The binder covers a surface made of a helix, the strands beside it and two flanking loops. The helix and strands offer mostly hydrophobic side chains, while the loops also expose polar groups and backbone. The target is a RidA family protein from Actinomycetes, and the binder is a nanobody.

Target sequence: MSMWHLDPSDRVSSPAFSEGTAIEGATRLVMVGGQNGTDADGRISGDLAAQTVQALRNVLSVLALGAATADDVLKLTVYLTADADPSTAFRAASEVWGSRRTAVTVLKVAGFARHEALVEIEAFAAVHTPERKATS

Starting nanobody: EVQLVESGGGLVQPGGSLRLSCAASDYAVSDYIAGWYRQAPGKGREFVAAISRGGSTEYADSVKGRFTISRDNSKNTVYLQMNSLRAEDTAVYYCAAGDMFLPGDSYWGQGTQVTVSS

Computed backbone of the complex, before any changes:
């Protein structure tokens, strides 16, 4: 196991995220810049739920270009417009993200560079190369 | 106010099975990530398993292949099927629920004792 969760054992935590994550021996770091619910044509459309699904799919696509998966993600940062309902975004996100526990920051912001955007998601991932390479 | 109540704990021999249940008082919990944690005597509380609304699961490495988390959203209930139990699985098991985007909304049960002993 290369990544582990940093959850205080004497404090209430949550099955939905980790208080922190750590990795030892990472060989590749993958940074995903902020993703909006942007489709293949460069448009952002739909409600908060639709935009959140597309934004997360875009995060997964960029991770794949770096030969990383959602399982490699140490940190997500989620930005929502002030009027956005976080629970609505979460329900949509969980359909794509599943039950993976990672460190998460969620913020309300005044707006995004794209006027139509309701959500923006960025990620930090790290990949560990198995020890066999180091010992052979 | 959300209440989580675990049941199904008990004394079982090594190699045996138990099924834990966690009933929630509020159907809003069906939208949350639900999970199980455990705390052995003298140790900190540790993650066991989690399940999303859509049924996606995650397990601690120590229980993978032996434990199965499931949920029945129509009954607002989460289950932990524990097979091939070992002495090191002895702990108080806690049900939990939370929303990844609202950290202050996590909820916990009172715990149920599982003892694996000859």
């Amino acid at each position: 196991m290369s990544m582990w969760h940093l959850d205080p054992s004497d404090r209430v935590s949550s099955p939905a995220f980790s208080e922190g994550t750590a990795i030892e021996g990472a060989t590749r770091l993958v940074m995903v810049g902020g993703q909006n619910g942007t489709d293949a044509d460069g448009r952002i459309s739909g409600d908060l739920a639709a935009q959140t699904v597309q934004a997360l799919r875009n995060v997964l696509s960029v991770l794949a270009l770096g030969a990383a998966t959602a399982d490699d993600v140490l940190k997500l940062t989620v930005y929502l417009t002030a009027d956005a309902d976080p629970s609505t975004a979460f329900r949509a996100a969980s359909e794509v993200w599943g039950s993976r526990r990672t460190a998460v920051t969620v913020l309300k912001v005044a707006g995004f560079a794209r006027h139509e955007a309701l959500v923006e998601i960025e990620a930090f991932a790290a990949v560990h190369t198995p020890e066999r390479k180091a010992t052979s | 106010e959300v209440q989580l109540v675990e049941s199904g704990g008990g004394l079982v021999q090594p190699g045996g099975s138990l099924r834990l249940s966690c009933a929630a008082s509020d159907y809003a919990v069906s939208d949350y990530i639900a999970g199980w944690y455990r705390q052995a005597p003298g140790k900190g509380r540790e993650f066991v398993a989690a399940i999303s609304r859509g049924g996606s699961t995650e397990y601690a490495d120590s229980v993978k292949g032996r434990f199965t988390i499931s949920r029945d959203n129509s009954k607002n209930t989460v289950y932990l099927q524990m097979n091939s139990l070992r002495a090191e699985d002895t702990a108080v098991y806690y049900c939990a629920a939370g929303d990844m985007f609202l950290p202050g909304d996590s909820y916990w049960g009172q715990g149920t004792q599982v003892t694996v002993s000859s």

Residues are numbered sequentially along each chain, not by an antibody scheme. All structures and outcomes here are computed predictions, and none comes from an experiment. Each mutant is made from, and compared with, the best design so far, called the baseline. All mutations are in the binder.

What happens with F101D, in CDR3?

Predicted affinity falls sharply. The phenylalanine rests against the target's P86, A89, F90 and A93 on the helix and V78 and V106 on the strands, whereas the mutant cannot be placed reliably. A short, charged side chain probably suits this greasy patch poorly.

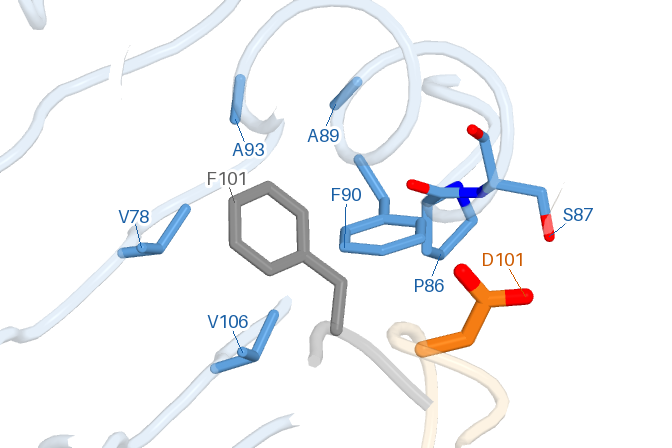
F101D is laid onto the earlier pose near target V78, F90 and V106, with the old side chain gray, the new one orange and target residues blue. The close-ups each come from a single predicted structure, whose polar contacts are dashed; the text goes by what most predictions agree on, which may be fewer bonds.

How does I33L, in CDR1, fare?

It is expected to hurt. Both isomers touch target P15 and A16, but leucine trades F90 for S99. The position of the branch may let isoleucine span the loop and the helix.

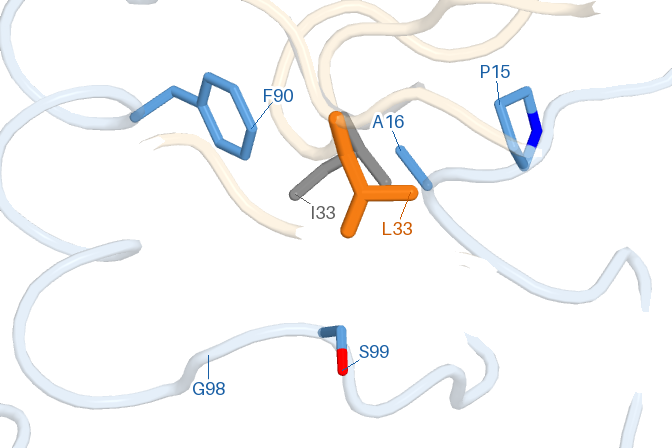
I33L is shown with target P15, A16, F90 and S99.

What about G35F in CDR1 with D99W in CDR3?

This mutant is predicted to bind worse. F35 presses on target P15 and A16, while W99 meets target R91 in place of aspartate's hydrogen bond to S87 and contact with F90. The nanobody shifts, forming some new contacts but pulling its I33 off P15 and A16. Either bulky addition could be responsible.

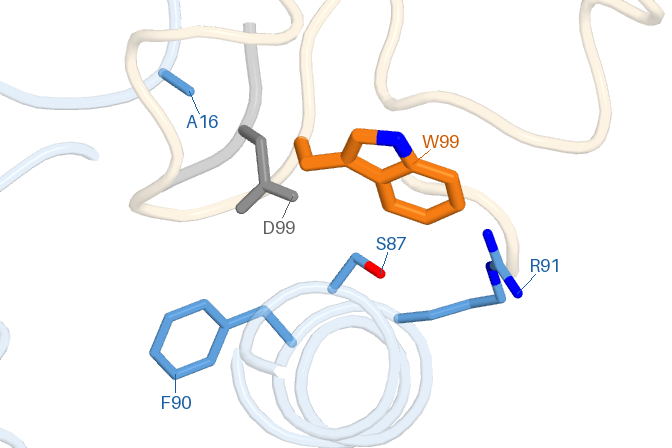
D99W appears beside target S87, F90 and R91.

What comes of E58N in CDR2 with S106L in CDR3?

Predicted affinity increases, and both mutations enter the baseline. Position 58 gives up a hydrogen bond to the backbone of target R101 and instead lies against S99, bonding to it through its own backbone. L106 settles on target V12, S13 and S14, which serine only grazes, and binder Y37 gains contact with S13. Fuller coverage of this loop is a plausible reason, though neither mutation is tested alone.

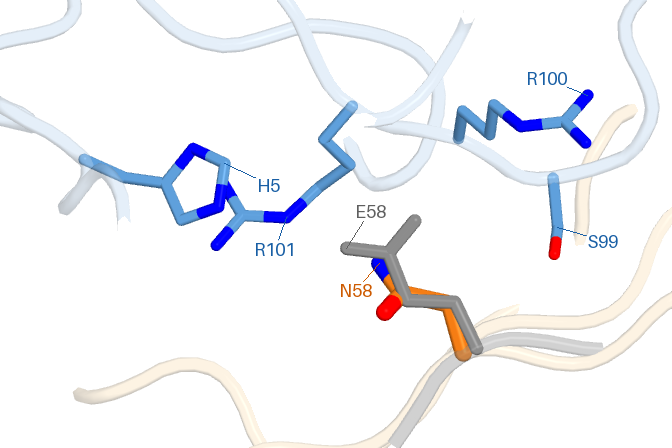
E58N is shown near target S99, R100 and R101.

And if N58W is paired with F101L?

The calculation strongly disfavors the pair. It yields no dependable pose, so what replaces the contacts of N58 with target S99, and of F101 with the hydrophobic patch, is unknown. Extra bulk at one site or the missing ring at the other could be the cause.

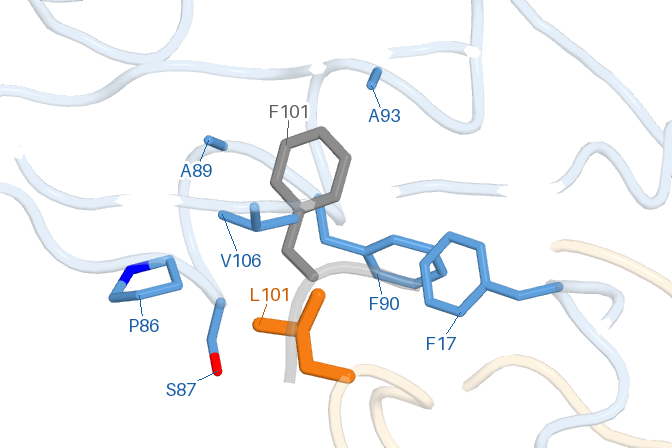
F101L is drawn with target P86, A89, F90 and V106.

What does I51Y do in CDR2?

Predicted affinity decreases steeply. Isoleucine and tyrosine alike only brush target S99, so the contacts do not explain the result.

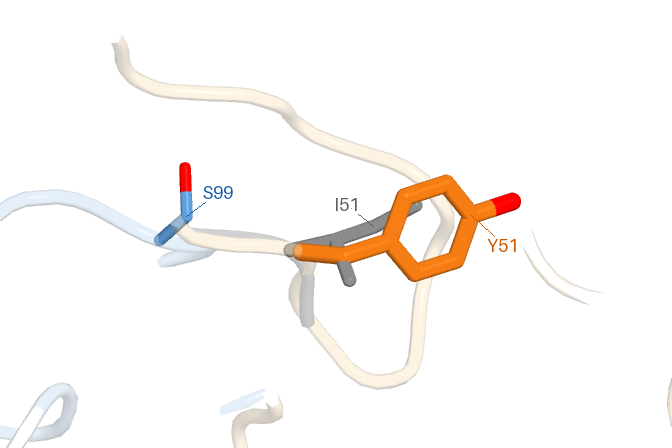
I51Y appears next to target S99.

How does L102V, in CDR3, compare?

It is predicted to bind better and becomes the baseline. Valine keeps leucine's contact with target P86, while binder R53 loses its salt bridge to target E95. A smaller side chain seems sufficient here, but the contacts offer no clear reason for the gain.

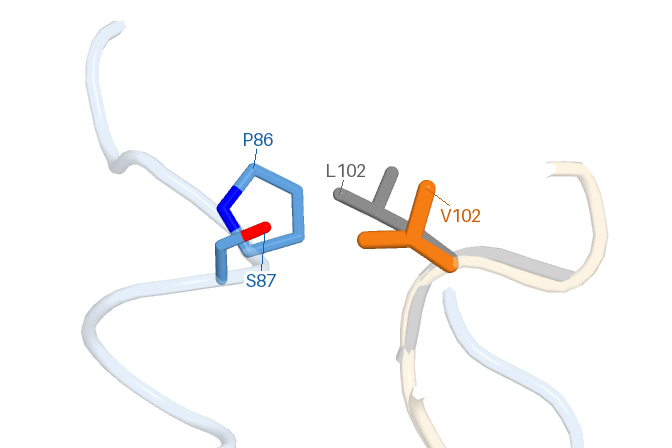
L102V is shown with target P86 and S87.

What follows from D99N and L106T, both in CDR3?

Predicted affinity is essentially unchanged, so the baseline stays. Asparagine preserves the hydrogen bond to target S87 and the contact with F90, suggesting that neither needs a negative charge. Threonine retains target S14 but lets go of V12 and S13. Elsewhere, binder D31 gains a salt bridge to target R91 and binder W108 loses its hydrogen bond to the backbone of target S13, changes that may offset each other.

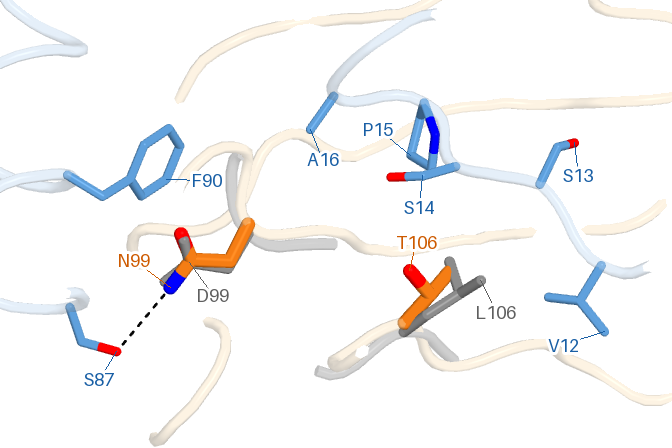
D99N and L106T appear with target V12, S13, S14, S87 and F90.

What if D99M accompanies F101L?

The combination is expected to hurt. Methionine touches target S87 and F90 but lacks the hydrogen bond. Leucine holds target V78, A89, F90 and V106 without reaching P86 or A93, and binder M100 slips off target A16. Both the lost bond and the thinner packing may contribute.

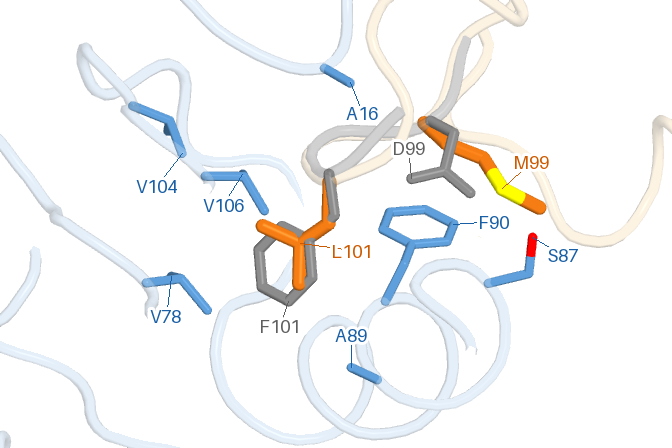
D99M and F101L are drawn among target V78, S87, A89, F90 and V106.

How does F101L do alongside D105E, also in CDR3?

Predicted affinity falls. Leucine again misses target P86 and A93, while either acid at 105 only skims target S87. Binder D99 loses its hydrogen bond to S87 and binder M100 its contact with A16, although R53 regains its salt bridge to target E95. The recurring losses suggest that leucine underfills the patch, but F101L is never tested alone.

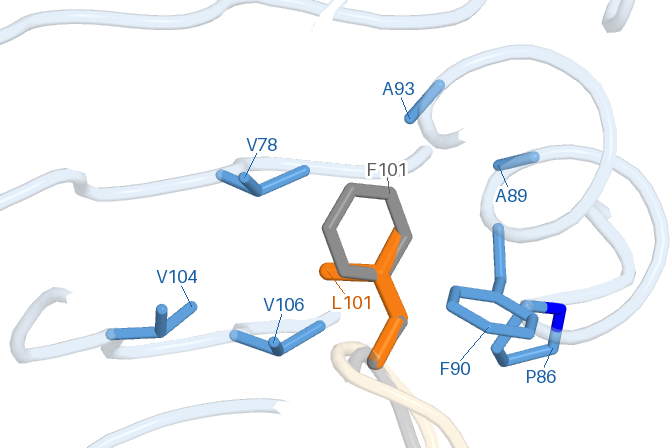
F101L is shown against target V78, P86, F90 and A93.

What is the effect of G98T with L106H in CDR3?

The mutant is predicted to bind far worse, and no trustworthy pose emerges. In the baseline, binder G98 lightly touches target S14, P15, A16 and F90, so there may be little room for a side chain. Histidine may also be a poor substitute for leucine against target V12 to S14. The two effects cannot be separated.

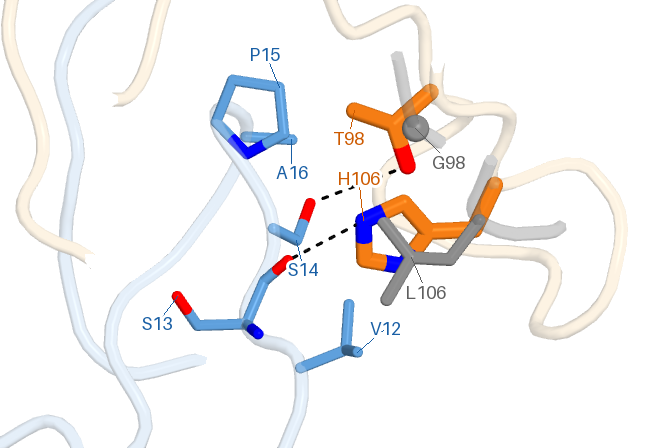
G98T and L106H appear along target V12 to A16.

What about F101V on its own?

Predicted affinity drops a long way. The ring's contacts with the target's helix and strands give way to a complex too uncertain to interpret. Since valine is also hydrophobic, the patch probably calls for size and shape as well.

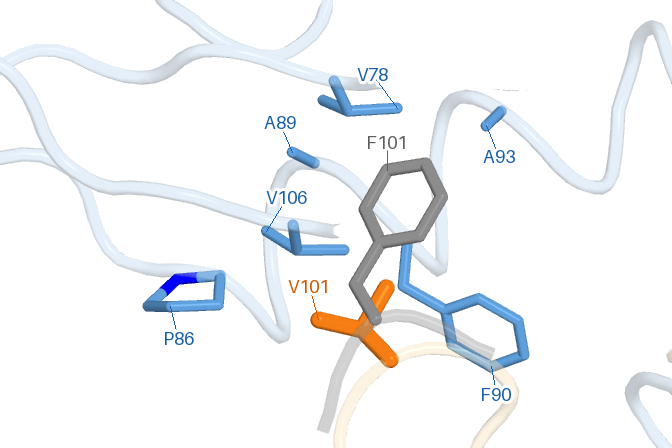
F101V is drawn with target V78, A89, F90 and V106.

What happens when I33L joins P103M in CDR3?

This pair is heavily disfavored by the calculation. L33 again exchanges target F90 for S99. Methionine keeps proline's contact with target F17 and adds V104, but binder W108 loses its hydrogen bond to the backbone of target S13. I33L is unfavorable alone and probably explains part of the decline.

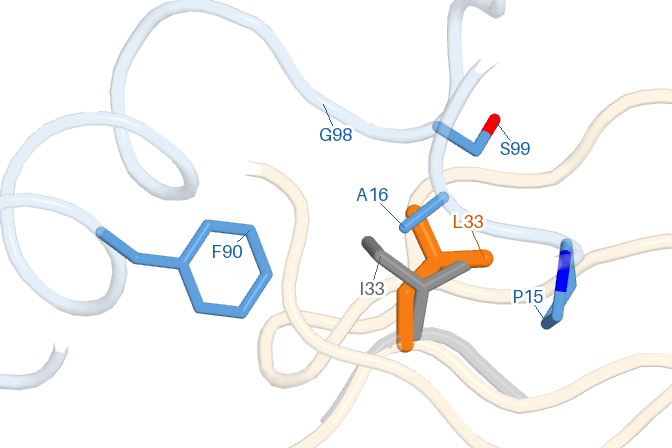
I33L appears among target P15, A16, F90 and S99.

How do A34S in CDR1 and N58E fare together?

Predicted affinity decreases. Position 34 hardly reaches target P15 either way. The restored glutamate loses asparagine's hold on target S99 without recovering its original bond to R101. Binder S56 and T57 also lose contacts with target G98 and S99, although binder R53 gains some with F90 and R91. A looser fit of CDR2 on this loop may be the cause.

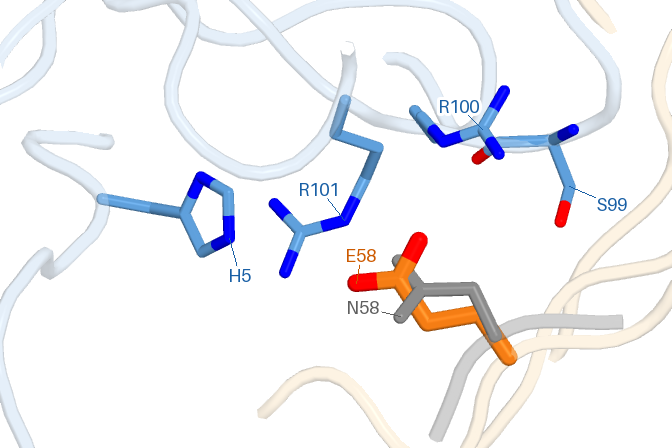
N58E is shown beside target H5, S99, R100 and R101.

What results from D99N with P103K?

Predicted affinity rises, and both mutations are kept. N99 maintains the contacts with target S87 and F90. Lysine lies against target F17, as proline does, and adds a hydrogen bond to the backbone of target V104. A long carbon chain with a polar tip could suit that spot, though its contribution is not isolated from that of D99N.

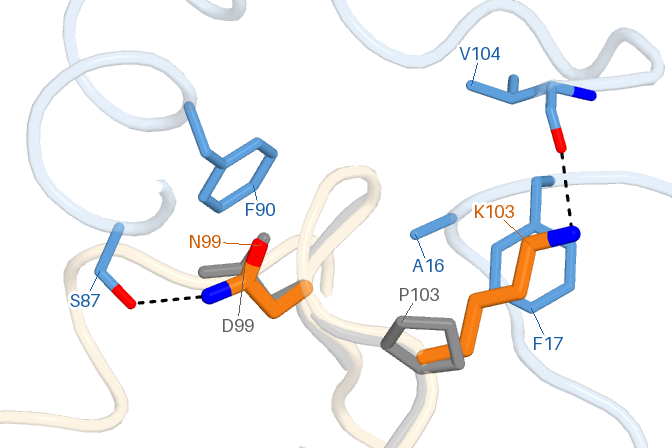
D99N and P103K are drawn with target F17, S87, F90 and V104.

The best design overall carries E58N, D99N, L102V, P103K and S106L, and is predicted to bind far better than the starting nanobody, with a confidently modelled interface.

Final sequence: EVQLVESGGGLVQPGGSLRLSCAASDYAVSDYIAGWYRQAPGKGREFVAAISRGGSTNYADSVKGRFTISRDNSKNTVYLQMNSLRAEDTAVYYCAAGNMFVKGDLYWGQGTQVTVSS

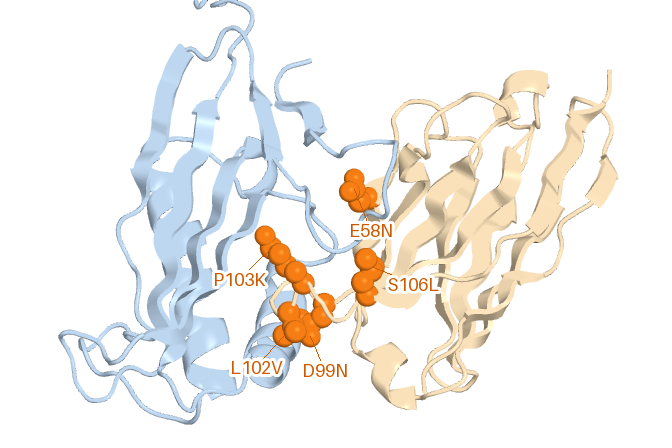
The whole complex shows the target in pale blue and the binder in pale orange, with side chains that differ from the start as orange spheres.

Against this target, the predictions favor a CDR3 that fills the hydrophobic patch between helix and strands. Phenylalanine at binder position 101 has the strongest support, flanked by the untested M100 and a compact valine at 102. Isoleucine is preferred to leucine at 33, where it touches both target P15 and F90.

Evidence from paired mutations is less direct. It favors a small hydrogen-bonding residue at 99 for target S87, lysine at 103 for target F17 and the V104 backbone, and asparagine at 58 beside target S99. It also favors leucine at 106, which joins framework Y37 and W108 along the target's V12 to P15 loop.

The predictions argue against a small or charged side chain at binder position 101 and tyrosine at 51, and more tentatively against bulky hydrophobic residues at 99 or replacing the glycines at 35 and 98.